Designing a minibinder against MepB

The target is the bacterial protein MepB, with this sequence: MTDLPQELITAIEQVYKPAGMTLTQEAQREPESAEYEACRLGLDDHEVVFRVAKTTPTKIGQFVTLWKRPTSVSEIAPFDTGDGIAFVVVSVADDTHRGQFVFDQKILAAKGVMSIDGVGGKRAIRVYPPWVRPVAKQAIRTQQWQLKYFLALEQNGSADADQVRRLFGK

The starting design is a 74-residue minibinder: QQQQEDDEDEEDQILNKVLTVKNAEQFFALAKKYFGKKYKSLMKELKSQGYNFENMTPDEYVPAFQVAYAIAQQ

Co-folded model of the target and the binder:
């Protein structure tokens, strides 16, 4: 049996439940993408994909893979707007900061992260938390839209419940 | 054909391609293409660091490529 990542355990107990959300499908590790702590869960009947992003050697921000394998023999593919996924949550941290990006299906489709009817999409993205300062124009623009979906976490893992409800569409 | 945005930089575009390799042979072909003359030394360095390319998952090729990419920039 695979234990859930601490980032998700803490979020369920200190972020989602205190904001009045109900765990409607038990959180489980996905068969693949353990490198990014891939999990699936249901919150208020919404299917949620969970990942933990990683810093990388050459660039600021954090990198995370976001892909599916439709069958055990299929090639990997981007998540699609038809997959029934309501939110993709990407956990981020550095030594002194913690947070989550709560991306909904609409923004992921609009930004070309989720494919639409099997067309387009990406298998990985870079996220830019508020504590990094990109200098490249494209990275600055990416951070600007991503920060609209950012949930700051306190050291104990808690968050502003009104912000949580807003990001999850409550 | 090519519409707009290049919201990703070159490294992240390459890493998205790395995710599509099906086996070690395809990974090495991609690495040879991008690292050129440095390819052989970089792959030897990855192996010396303990990377085993047999039966990698798609995600596991990514950190290997990132390490090689970082060394290549030095």
């Amino acid at each position: 049996m695979t234990d859930l990542p601490q980032e998700l355990i803490t979020a369920i107990e200190q972020v989602y439940k205190p904001a009045g959300m109900t765990l409607t499908q038990e959180a489980q590790r996905e068969p693949e993408s353990a490198e990014y702590e891939a999990c699936r869960l249901g919150l208020d009947d919404h299917e949620v994909v969970f990942r933990v992003a990683k810093t990388t050697p050459t660039k600021i921000g954090q990198f995370v893979t976001l892909w599916k394998r439709p069958t055990s023999v299929s090639e990997i593919a981007p998540f699609d707007t038809g997959d029934g996924i309501a939110f993709v949550v990407v956990s981020v941290a550095d030594d002194t900061h913690r947070g989550q990006f709560v991306f909904d299906q609409k923004i992921l489709a609009a930004k070309g992260v989720m494919s639409i009817d099997g067309v387009g999409g990406k298998r990985a993205i870079r996220v830019y938390p508020p504590w990094v300062r990109p200098v490249a124009k494209q990275a600055i623009r990416t951070q600007q839209w991503q920060l609209k979906y950012f949930l700051a976490l306190e050291q104990n893992g808690s968050a502003d419940a009104d912000q949580v409800r807003r990001l999850f569409g409550k | 054909q090519q519409q707009q945005e290049d919201d990703e930089d070159e490294e992240d575009q390459i890493l998205n391609k790395v995710l599509t390799v099906k086996n070690a042979e395809q990974f090495f072909a991609l690495a040879k293409k991008y690292f050129g003359k440095k390819y052989k030394s970089l792959m030897k360095e990855l192996k010396s660091q303990g990377y085993n390319f047999e039966n990698m998952t798609p995600d596991e090729y990514v950190p290997a490529f990132q390490v090689a990419y970082a060394i290549a920039q030095q």

Every structure and every effect on binding described here comes from computation, not from measurement.

The first round makes the change Q73K in the binder's fourth helix, where Gln73 has no lasting contact with MepB. Predicted binding is essentially unchanged. Lys73 finds no partner either, so the added positive charge probably has little to act on. The starting sequence remains the working design.

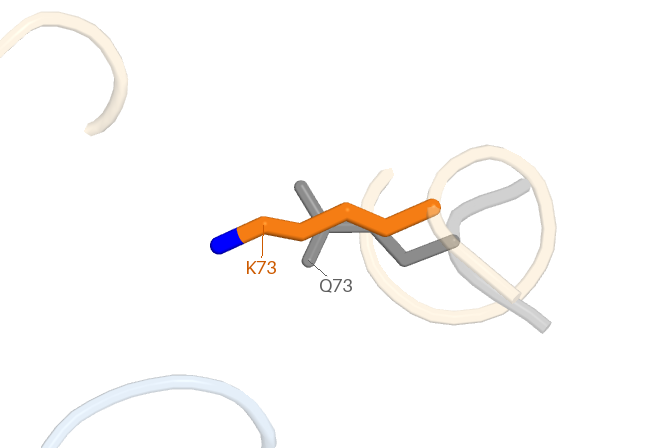
Q73K, with the old side chain in gray and the new one in orange; target residues, blue in the close-ups, are too distant to appear here. Here and below, any dashes link polar atoms that lie close in one sampled model; the discussion ignores those that don't recur across predictions.

Round two combines D9W and D12Q. The binder's Asp9, in the loop before the first helix, lies against MepB's Lys59 and forms a salt bridge with it. Asp12, in that helix, rests on the target's Phe63 and Arg126 and pairs with the arginine's charge. Predicted binding is far weaker, and the variant cannot be placed reliably on the target. Removing acidic partners from a basic surface is a plausible cause, as is the bulk of tryptophan, but the effects of the two changes cannot be separated. Neither is kept.

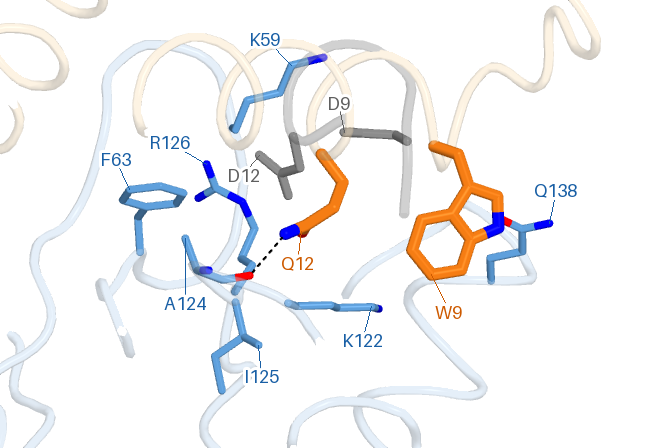
D9W and D12Q, shown with target residues including Lys59, Phe63 and Arg126.

Round three tries D12E alone, lengthening the acidic side chain that meets MepB's Phe63 and Arg126. This is expected to reduce affinity. Glu12 forms its salt bridge with the target's Lys122 instead, touches Ile125 and hydrogen-bonds to the backbone of Arg126, while the binder's Glu11 takes over the arginine's charge. The binder's Glu8, Asp9 and Gln66 lose their packing against Lys122, Lys59 and Pro57, respectively. Charge alone seems insufficient here, and aspartate's shorter reach probably suits the site better. Asp12 stays.

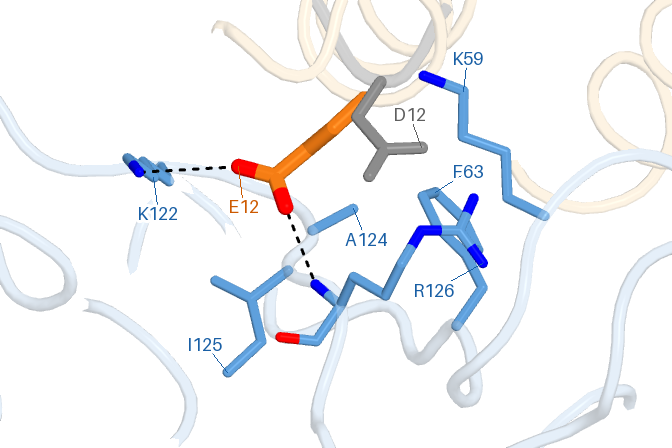
D12E among target residues including Phe63, Lys122, Ile125 and Arg126.

In round four, E8M replaces a binder loop glutamate that leans on MepB's Lys122 without forming a salt bridge. The variant is predicted to bind more tightly. Met8 rests on the same lysine, and new salt bridges join the binder's Asp7 to Lys122 and its Glu11 to Lys59, although Glu11 and Asp12 lose some packing. A flexible nonpolar side chain may suit the hydrocarbon stem of the lysine, leaving its charged tip to Asp7. E8M enters the working design.

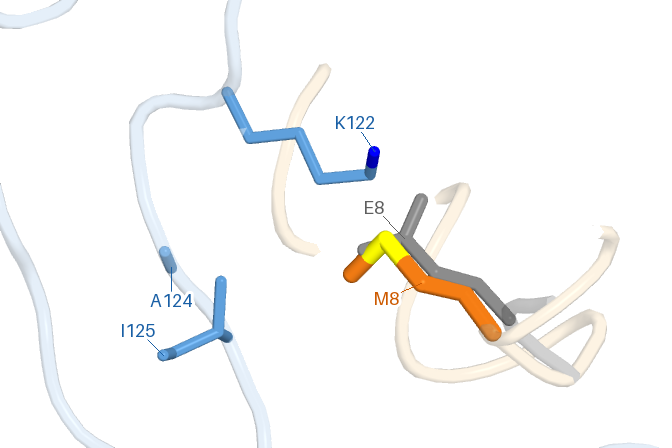
E8M beside the target's Lys122, Ala124 and Ile125.

Round five tests D7E on the binder loop aspartate now paired with MepB's Lys122. The change makes no clear difference to predicted affinity. Glu7 pairs with the target's Arg141 instead, apparently trading one salt bridge for another of similar worth. The working design keeps Asp7.

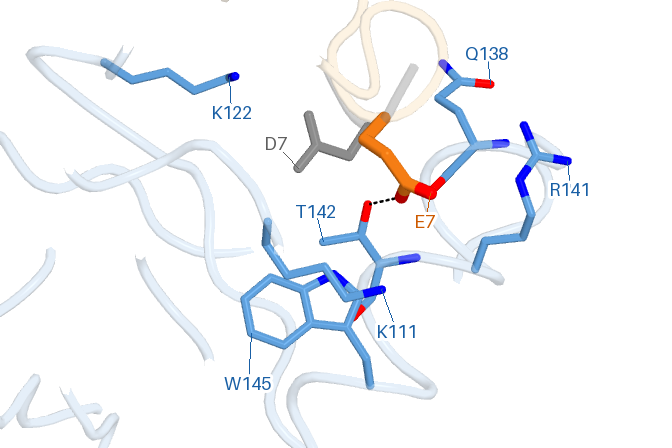
D7E with nearby target residues, including Lys122, Gln138 and Arg141.

Round six introduces N16L in the binder's first helix, where Asn16 hydrogen-bonds to the backbone of MepB's Arg123 and Ala124. This is predicted to impair binding severely. Leu16 only packs against Arg123, and the binder shifts on the target. Its Leu19 moves from Thr65 to Tyr36 and Phe63, Met8 leaves Lys122, and Glu11 touches Lys59 without the salt bridge. Leucine cannot replace the amide's hydrogen bonds, which likely hold the helix in position. The change is discarded.

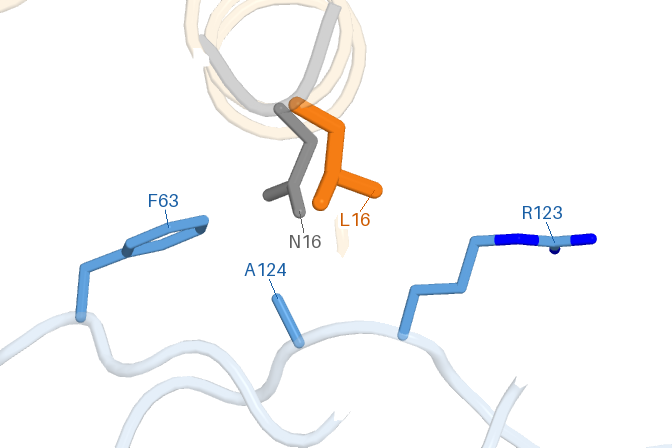
N16L near the target's Phe63, Arg123 and Ala124, with the previous binder overlaid on the new pose.

Round seven makes N16M, putting a more flexible side chain in place of the same backbone-bonding asparagine. Predicted binding is much weaker than for the working design. Met16 touches both Arg123 and Ala124 of MepB, but the binder again slips. Its Asp7 and Glu11 lose their salt bridges, Asp7 settles against the target's Gln138, and Thr20 leaves Arg123. Nonpolar contact with the same residues appears to be a poor substitute for hydrogen bonds to their backbone, and Asn16 is retained.

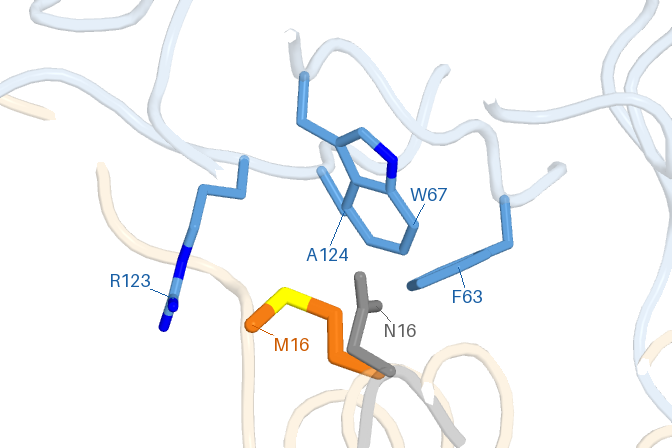
N16M near the target's Phe63, Trp67, Arg123 and Ala124, with the previous binder overlaid on the new pose.

Round eight pairs N16V with D59N. Besides Asn16 and its bonds to the target backbone, this alters the binder's Asp59, in the fourth helix. That aspartate hydrogen-bonds to MepB's Ser33, Thr65 and Trp67 and nestles against Tyr36 and Glu35, despite sharing the glutamate's charge. Together the changes are predicted to diminish binding sharply. Val16 lies against the target's Trp67 and Arg123, Asn59 holds no steady contact, and the binder shifts, with the same rearrangements around Met8, Glu11 and Leu19 as under N16L. Losing the amide at position 16 could explain much of this, so the cost of D59N itself is unknown. Both changes are dropped.

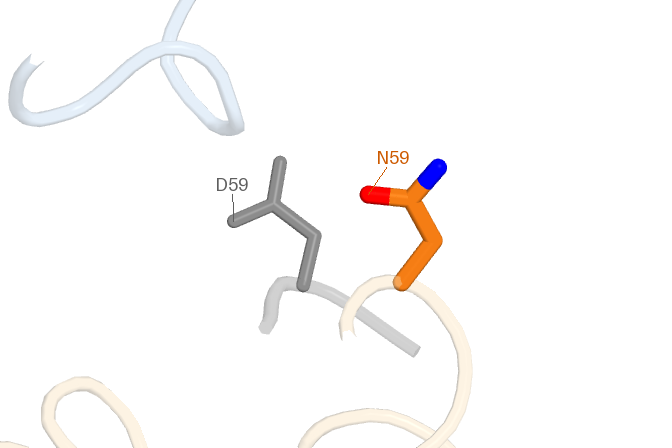
D59N, with the previous binder overlaid on the new pose and no target residue near enough to draw.

Round nine turns to P63I in the binder's fourth helix, where Pro63 makes no consistent contact with the target. The change is expected to enhance affinity. Ile63 reaches MepB's Glu35, and the binder's Glu11 packs against Lys59 again. Meanwhile Asp7 gives up its salt bridge to Lys122, and Gln66 leaves the target's Thr56 and Pro57. Isoleucine may help by covering the nonpolar part of Glu35, and replacing proline may also steady the helix by restoring a backbone NH. P63I joins E8M in the working design.

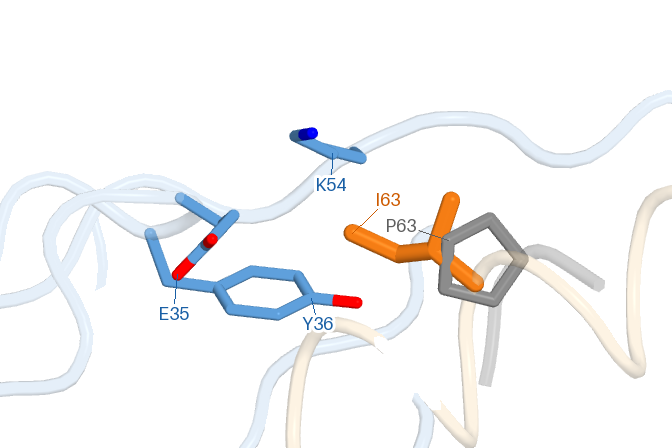
P63I beside the target's Glu35, Tyr36 and Lys54.

In round ten, K22R alters the binder loop lysine that lies against MepB's Glu75 and forms a salt bridge with it. Predicted binding stays about level. Arg22 reproduces both interactions, while the binder's Glu11 loses its packing on Lys59. Either positive side chain seems adequate here, and Lys22 remains.

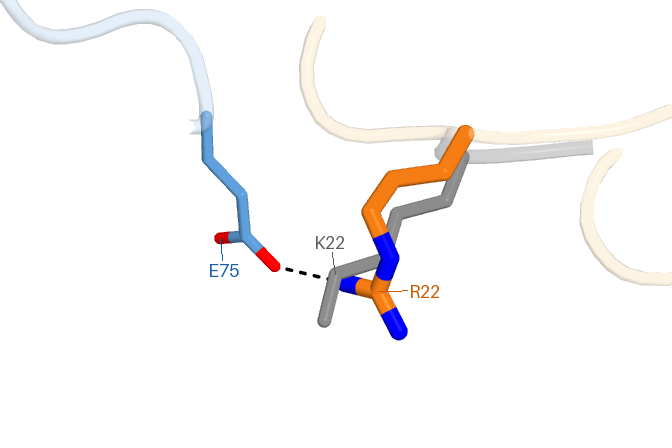
K22R opposite the target's Glu75.

Round eleven revisits D7E, now that the binder's Asp7 hydrogen-bonds to MepB's Thr142. The variant is predicted to bind about as tightly as the working design. Glu7 again forms a salt bridge with the target's Arg141, which suggests that this loop position has several comparable polar partners within reach. The change is not adopted.

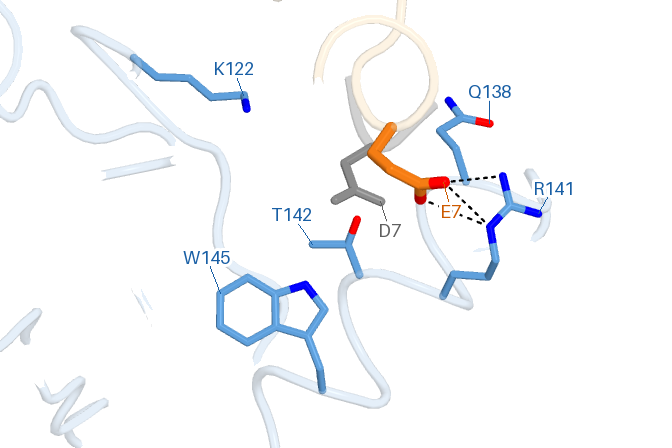
D7E with target residues including Lys122, Arg141 and Thr142.

Round twelve makes N52D at a binder loop position with no stable contact to MepB. Expected affinity hardly moves. Asp52 also stays clear of the target, presumably too far away for its charge to matter, so Asn52 is left in place.

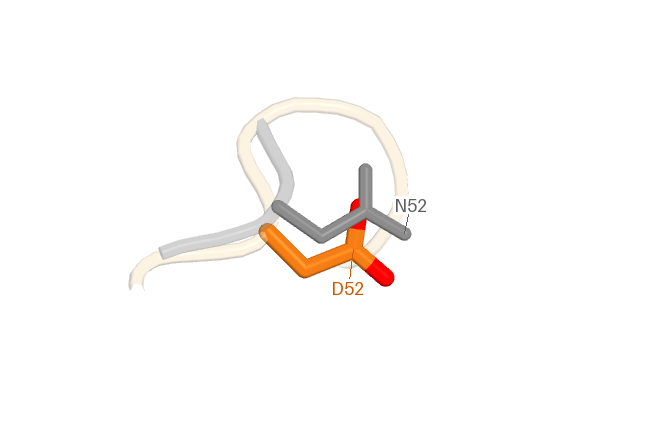
N52D, with no target residue close enough to be shown.

Round thirteen combines D6P and L15M. The binder's Asp6, in the loop before the first helix, only grazes MepB's Gln138 and Arg141, while Leu15, within the helix, rests on Phe63. Predicted binding is stronger. The backbone of Pro6 hydrogen-bonds to Arg141, and Met15 keeps the contact with Phe63. The binder's Asp7 regains its salt bridge to Lys122 and adds a backbone hydrogen bond with Gln138, though Glu11 loses its salt bridge to Lys59 and Tyr69 leaves the target's Thr58. Proline may stiffen the loop in a useful shape, and methionine may fit the aromatic ring better, but neither is tested alone. Both are carried into the working design.

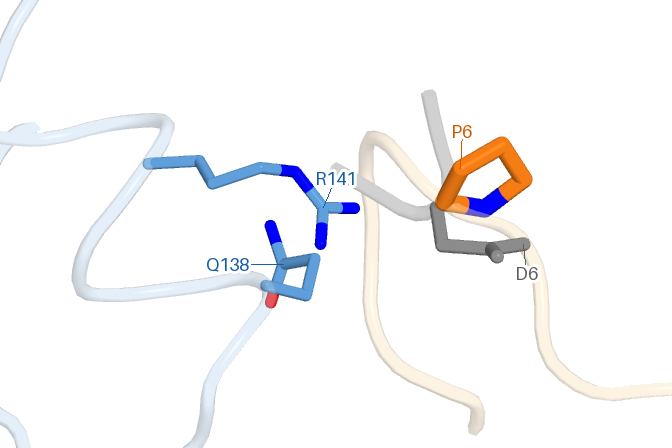
D6P next to the target's Gln138 and Arg141.

Round fourteen tries L19I in the binder's first helix, where Leu19 sits against MepB's Thr65, Arg123 and Ala124. There is no appreciable change in predicted binding. Ile19 keeps Thr65 and Arg123 and exchanges Ala124 for Trp67. The binder's Glu60 comes to rest on the target's Glu35, and the backbone hydrogen bonds of Pro6 and Asp7 disappear. The site appears to accept either branched hydrophobe, and Leu19 stays.

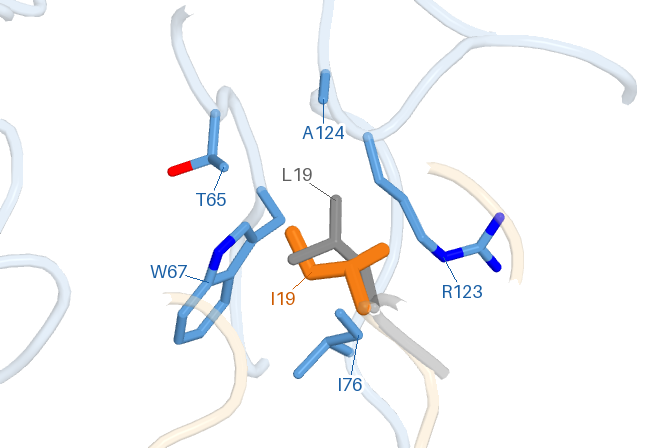
L19I among target residues including Thr65, Trp67, Arg123 and Ala124.

Round fifteen makes D9Y and E11Q together. The binder's Asp9 lies against MepB's Lys59 in a salt bridge, and Glu11, in the first helix, touches the same lysine and hydrogen-bonds to Thr58. The pair is expected to reduce affinity greatly, and no trustworthy bound arrangement emerges. As in round two, an aromatic ring replaces Asp9 while a neighboring acid is neutralized. Loss of negative charge is again a likely cause, though neither change can be blamed individually. Both are rejected.

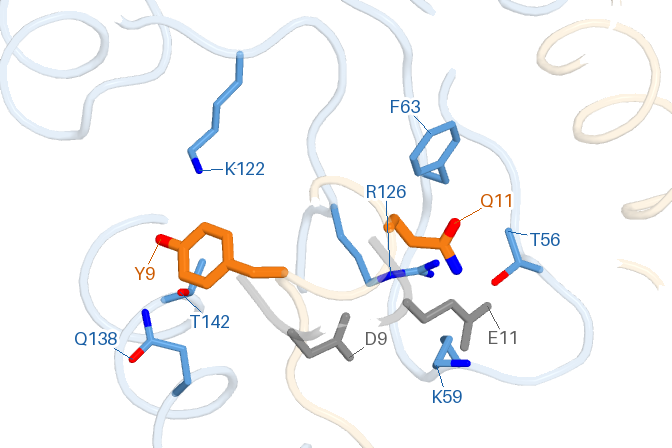
D9Y and E11Q with target residues including Thr56, Lys59 and Arg126.

The best design overall is the one from round thirteen, carrying D6P, E8M, L15M and P63I. It is predicted to bind far more tightly than the starting design, and its interface is modelled with confidence. Its sequence is: QQQQEPDMDEEDQIMNKVLTVKNAEQFFALAKKYFGKKYKSLMKELKSQGYNFENMTPDEYVIAFQVAYAIAQQ

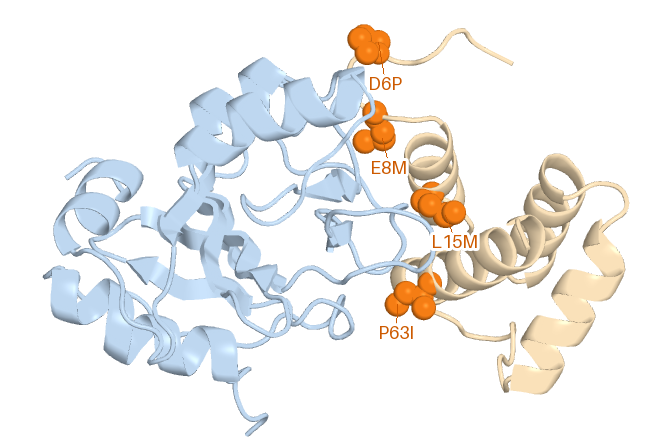
The final complex, with MepB in pale blue, the binder in pale orange and the side chains that differ from the start as orange spheres.

The predictions favor a binder that holds MepB through well-placed polar groups. The clearest case is Asn16, whose amide bonds to the target backbone at Arg123 and Ala124. The binder's Asp12 suits Arg126 better than a glutamate does, and Asp9 and Glu11 supply negative charge beside Lys59. The binder's Asp59 bonds to the target's Ser33, Thr65 and Trp67 and is worth keeping, although it is never changed alone. Aspartate or glutamate serves at binder position 7, and lysine or arginine at position 22, opposite MepB's Glu75.

Around these groups, the predictions favor nonpolar side chains: the binder's Met8 along the target's Lys122, Ile63 against Glu35, and leucine or isoleucine at position 19 over Thr65 and Arg123. Met15 on Phe63 and Pro6 near Arg141 are supported only as a pair. The unchanged Pro58, Val62 and Ala70 of the binder add packing on MepB's Trp67 and Ile76, Phe63, and Pro57, respectively. The changes to avoid, on these predictions, are a hydrophobic residue at binder position 16, a longer acid at 12, and an aromatic at 9 combined with loss of charge at 11 or 12. Adding charge at positions 52 and 73, away from the interface, brings no predicted benefit.